# Mutating a minibinder against a DUF3800 domain-containing protein

The target is a DUF3800 domain-containing protein from Actinomycetes.

Target sequence: MLMAYVDESGDTGLSVGSSHTYTLGVVLIDVDRWNDAFDEMISFRRRLRDTFGVPMRAEIKANYLLRNSGPFRDLGLSPAQRRIIFRAHLRELPRLPSRAFAVVVDKRSRRATSNSEIFDLGWETVLQRLERTSTYEKCSFMITHDEGENDAVRRWVRRARRHLTAGSAFGTGPILGAAPRLVDDPIARRSDQSYFIQMADLVAYAGFRSVISPGPTIAAVCPPSTWSEIGSATHTAVAKLRPRAAPGIVLR

Starting binder sequence: SLKEDLKKALKALKEEVKYMPYLQVLVEMLEKAIKKIEAGKATKKDMDKYGFLGNNSEDYLHEAQQRR

Every structure and binding outcome here comes from computation, not experiment.

## 1. F52K

The starting binder is the first template, the design against which a mutant is compared. Its Phe52, in helix 3, rests against target Asn63. The lysine mutant is a better predicted binder and becomes the template. Lys52 only grazes Asn63, so the contacts do not explain the gain.

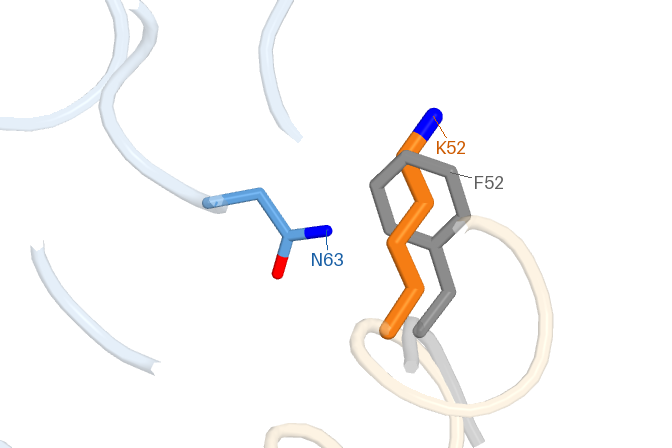
F52K beside target Asn63, with the old side chain in gray, the new one in orange and the target in blue. The close-ups each come from a single predicted structure, whose polar contacts are dashed; the discussion ignores those that don't recur across predictions.

## 2. Y60H

Binder Tyr60, in helix 3, lies against target Val16, Gly17 and His20 and hydrogen-bonds to the backbone of Gly17 and Ser18. Histidine is predicted to be deleterious, so tyrosine stays. His60 bonds to the backbone of Val16 and Ser18 but loses the packing, suggesting that the smaller ring covers this loop less well.

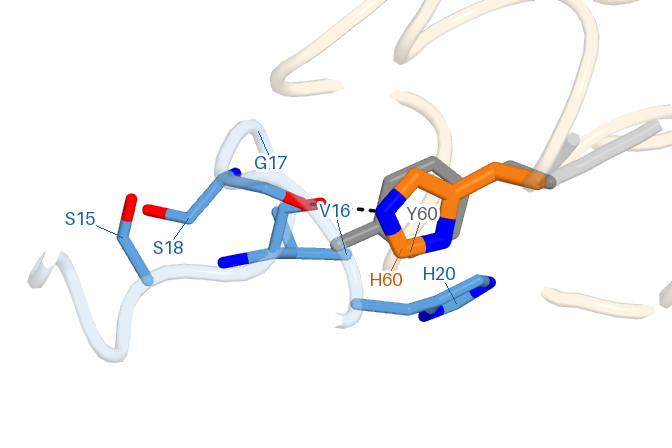
Y60H with target Val16, Gly17, Ser18 and His20.

## 3. Y60N

Asparagine replaces the same tyrosine, removing the ring that meets target Val16, Gly17 and His20. The mutant is a far poorer predicted binder and cannot be placed reliably on the target. As with histidine, hydrogen-bonding ability alone seems unable to stand in for tyrosine's size and reach.

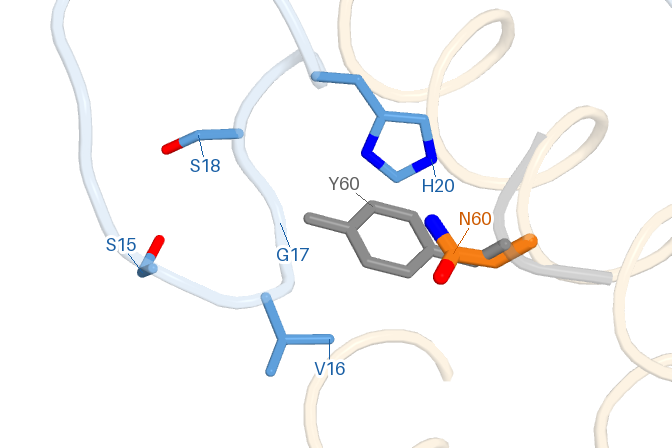
Y60N with the target loop around Val16 and His20.

## 4. D59I

Binder Asp59, in helix 3, forms a salt bridge with target Arg209. Isoleucine is predicted to be strongly deleterious. No dependable bound arrangement emerges, plausibly because a hydrocarbon side chain leaves the arginine without its charge partner.

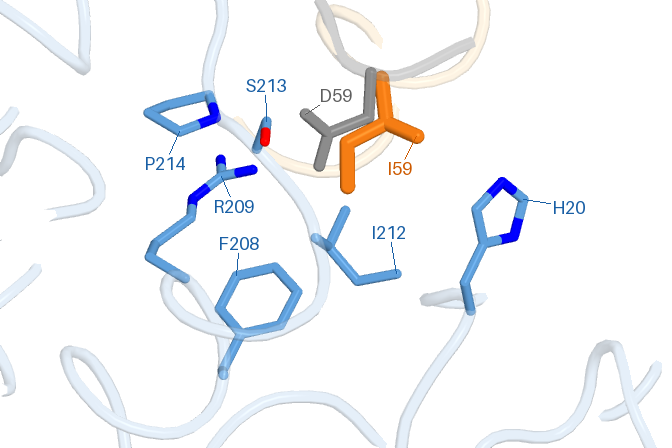
D59I near target His20, Phe208 and Arg209.

## 5. L26T

In helix 2 of the template, Leu26 brushes target Val16 and Gly17. Threonine makes a poorer predicted binder and is discarded. Thr26 actually sits more snugly against Gly17, so the contacts offer no clear cause; leucine may better support the binder's own helices.

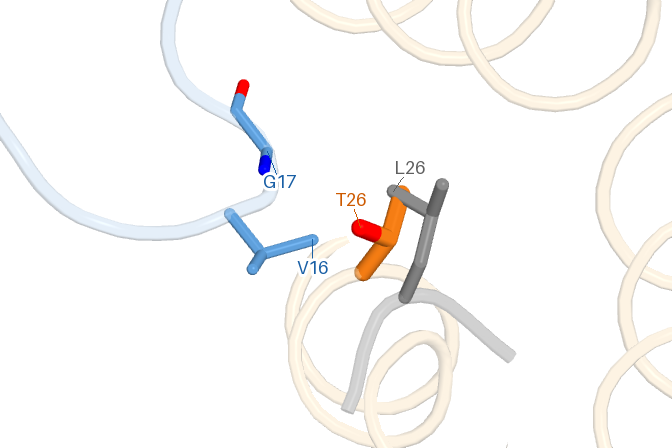
L26T beside target Val16 and Gly17.

## 6. G54A

Binder Gly54, in helix 3, makes only glancing contact with target Arg67. Alanine is predicted to be strongly beneficial and joins the template. Its methyl group now presses against Arg67. It probably fills a small gap, and may also steady the helix, since alanine favors helical structure much more than glycine does.

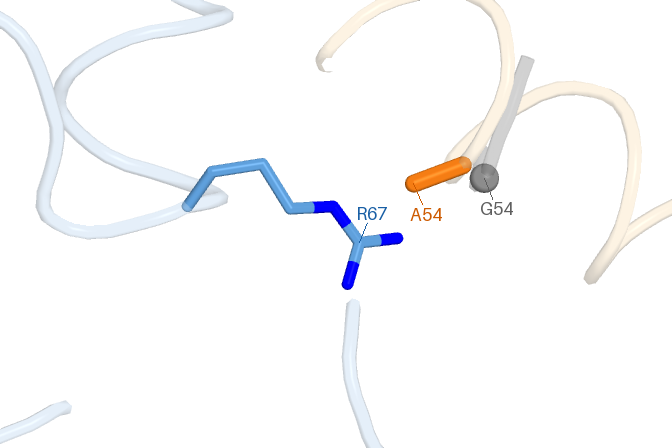
G54A beside target Arg67.

## 7. N55T

Binder Asn55, in helix 3, hydrogen-bonds to target Asn63 and Arg67 and leans on Ile218. The threonine mutant is a better predicted binder and is carried forward.

Thr55 keeps the Arg67 bond and Ile218 contact while giving up Asn63. Elsewhere, binder Asp5 gains packing against Arg67 and binder Glu63 bonds to target His20, while binder Leu2 and Asn56 lose packing contacts. Threonine's hydroxyl and methyl may suit this partly polar, partly hydrophobic spot.

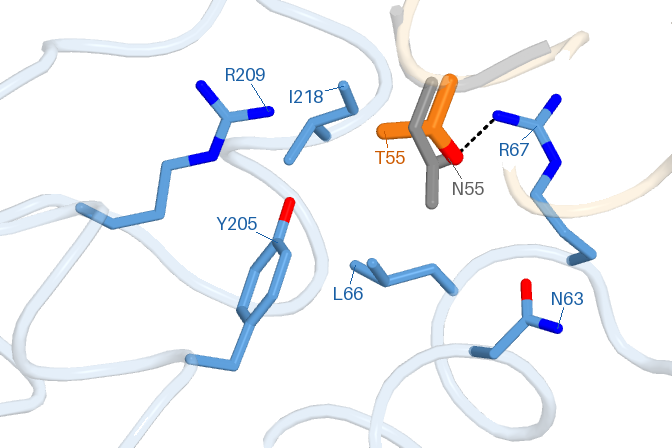
N55T among target Asn63, Arg67 and Ile218.

## 8. K52D

This mutation reverses the charge of binder Lys52, which scarcely reaches target Asn63. It is predicted to be deleterious, and lysine remains. Asp52 is similarly peripheral, but binder Asp5 loses its packing against target Arg67, and binder Glu63 its bond to target His20. Position 52 may act indirectly, through charge or the seating of the helix.

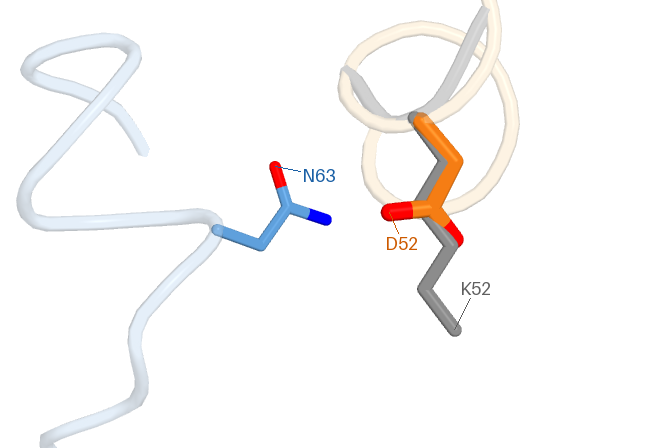
K52D beside target Asn63.

## 9. T55D

Aspartate replaces binder Thr55, which bonds to target Arg67 and touches Ile218. The result is a poorer predicted binder, so the template keeps threonine.

Asp55 forms salt bridges with target Arg67 and Arg209 and a hydrogen bond to Tyr205. However, the Ile218 contact disappears, as does the packing of binder Asp48 and His62 against target Tyr64 and Gly215, respectively. The new charge pairs may not repay those losses and the cost of stripping water from a carboxylate.

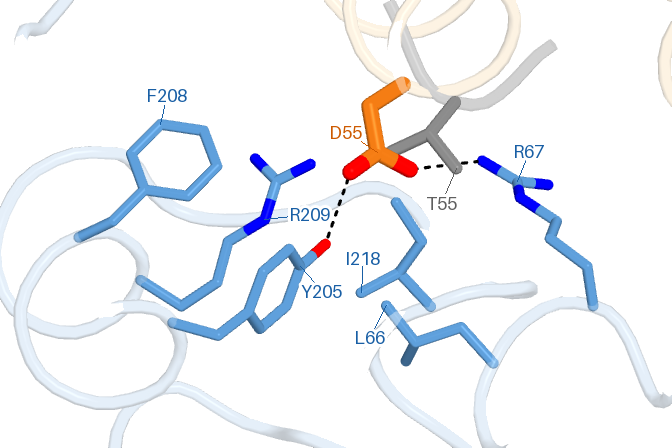
T55D among target Arg67, Tyr205, Arg209 and Ile218.

## 10. G51D

Binder Gly51, in helix 3, lies just within reach of target Asn63 and Arg67. Aspartate here is predicted to be strongly deleterious. Asp51 meets Arg67 and bonds to target Ser69, but binder Asp48 loses its backbone bond to Asn63, and binder Thr55 lets go of target Arg67 and Ile218. The added side chain probably displaces the helix.

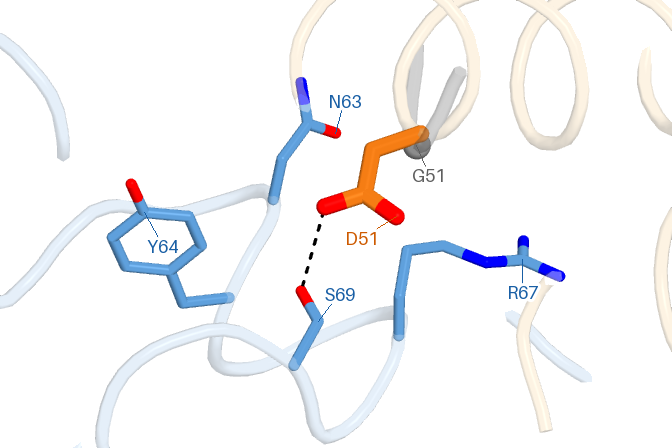
G51D near target Asn63, Tyr64, Arg67 and Ser69.

## 11. D59Y

Tyrosine takes the place of binder Asp59, the salt-bridge partner of target Arg209. This mutant is a much poorer predicted binder, with no trustworthy model of the complex. An aromatic residue fares like the aliphatic isoleucine, which points to the missing negative charge, though added bulk could also matter.

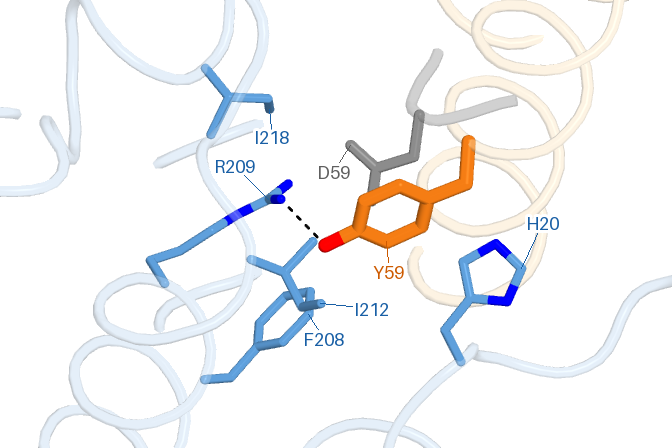
D59Y near target Phe208, Arg209 and Ile218.

## 12. V25L

Binder Val25, in helix 2, skims target Val16. Leucine is predicted to be roughly neutral and is not adopted. The longer side chain makes fuller contact with Val16, but extra packing here appears to add little.

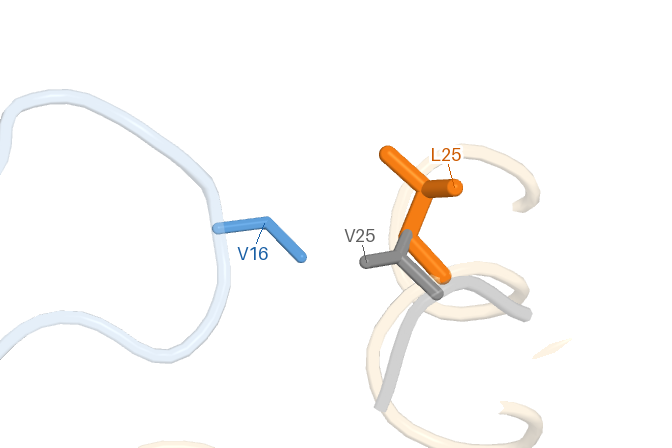
V25L beside target Val16.

## 13. Y22W

Binder Tyr22, also in helix 2, rests on target Val16. The tryptophan mutant is a comparable predicted binder, leaving the template unchanged. Trp22 touches the same valine, and its larger ring apparently finds nothing further to engage.

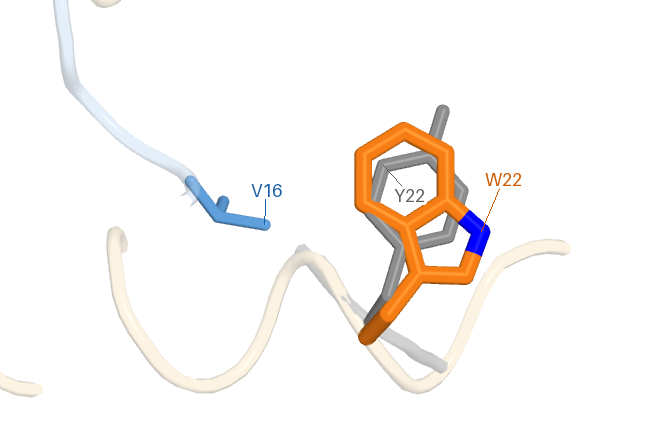
Y22W beside target Val16.

## 14. D5W

Binder Asp5, in helix 1, lies against target Arg67 and forms a salt bridge with it. Tryptophan is predicted to be strongly deleterious. Trp5 contacts target Arg67 and Thr217 but cannot form the salt bridge. Binder Lys44 and Asp48 also lose their hydrogen bonds to target Tyr64, and Asp48 its backbone bond to target Asn63. Lost charge and added bulk may both contribute.

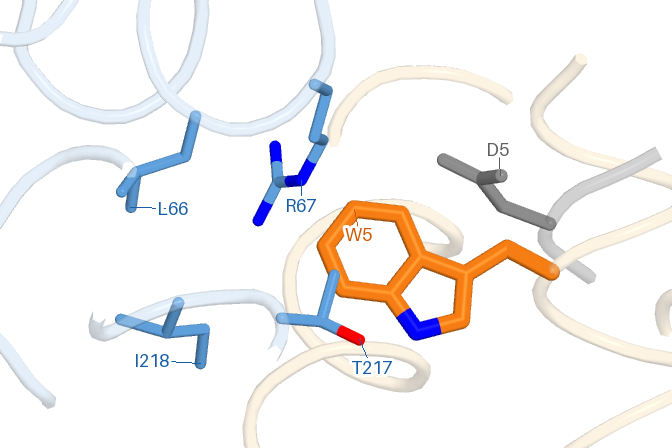
D5W near target Leu66, Arg67, Thr217 and Ile218.

## 15. G51Y

This mutation puts an aromatic ring at binder Gly51, which lightly touches target Asn63 and Arg67. It yields a far poorer predicted binder. Tyr51 lies against target Arg67 and Ser69, but hydrogen bonds from binder Lys44 to target Tyr64 and from the binder's Asp48 backbone to Asn63 vanish. Aspartate breaks that backbone bond too, suggesting a shortage of room.

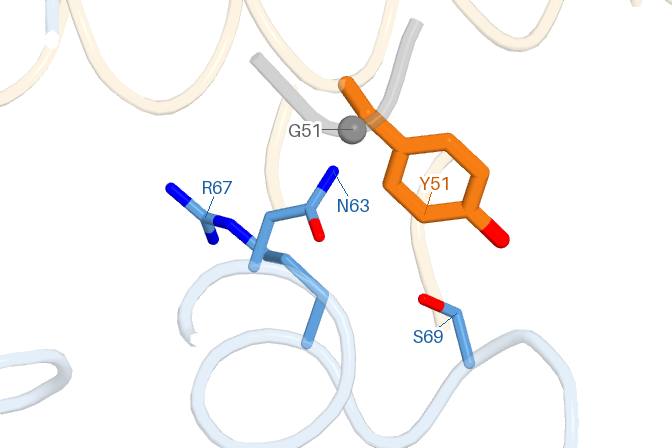
G51Y near target Asn63, Arg67 and Ser69.

## 16. Y22V

Valine replaces binder Tyr22, whose side chain meets target Val16. The mutation is predicted to be about neutral, and the template retains tyrosine. Val22 still reaches Val16, so this contact seems to need no aromatic ring.

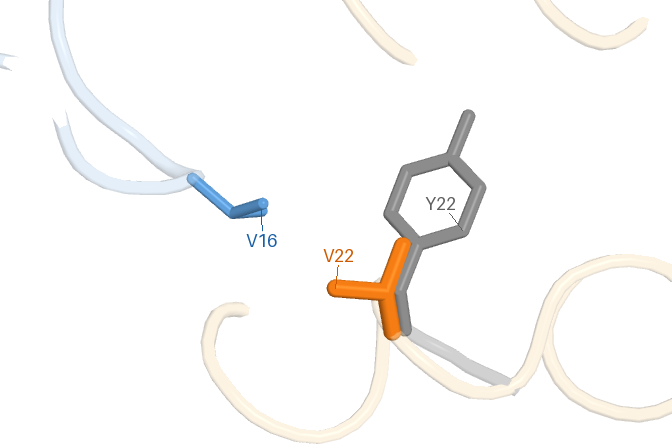
Y22V beside target Val16.

## The resulting design

The best design carries F52K, G54A and N55T. It is a far better predicted binder than the starting sequence, and its interface is modelled with confidence.

Final sequence: SLKEDLKKALKALKEEVKYMPYLQVLVEMLEKAIKKIEAGKATKKDMDKYGKLATNSEDYLHEAQQRR

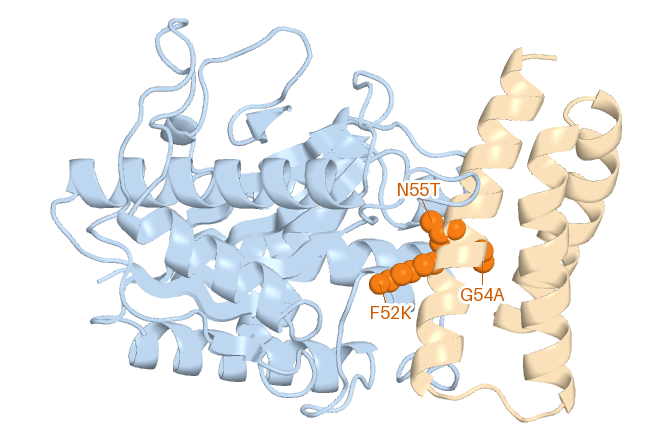
The final complex, with the target in pale blue, the binder in pale orange and the side chains changed by F52K, G54A and N55T as orange spheres.

## What the target wants from a binder

The predictions favor an interface carried mainly by binder helix 3. Tyrosine at position 60 both covers and hydrogen-bonds to the target loop from Val16 to His20. Aspartate at 59 pairs with target Arg209, while target Arg67 pairs with binder Glu58 and with Asp5 from helix 1. Binder Lys44 and Asp48 hold target Tyr64, although they, like Glu58, are untested by mutation.

Near target Arg67, the predictions favor compact binder residues: glycine at 51, alanine at 54 and threonine at 55. Lysine is preferred over phenylalanine or aspartate at 52, and leucine over threonine at 26. Binder positions 22 and 25 tolerate the hydrophobic swaps tried.

The changes to avoid are shrinking binder Tyr60, trading Asp5 or Asp59 for hydrophobic residues, and crowding position 51. Despite the nearby target arginines, adding aspartate at 51, 52 or 55 is also predicted to weaken binding, and in each case established contacts are lost elsewhere.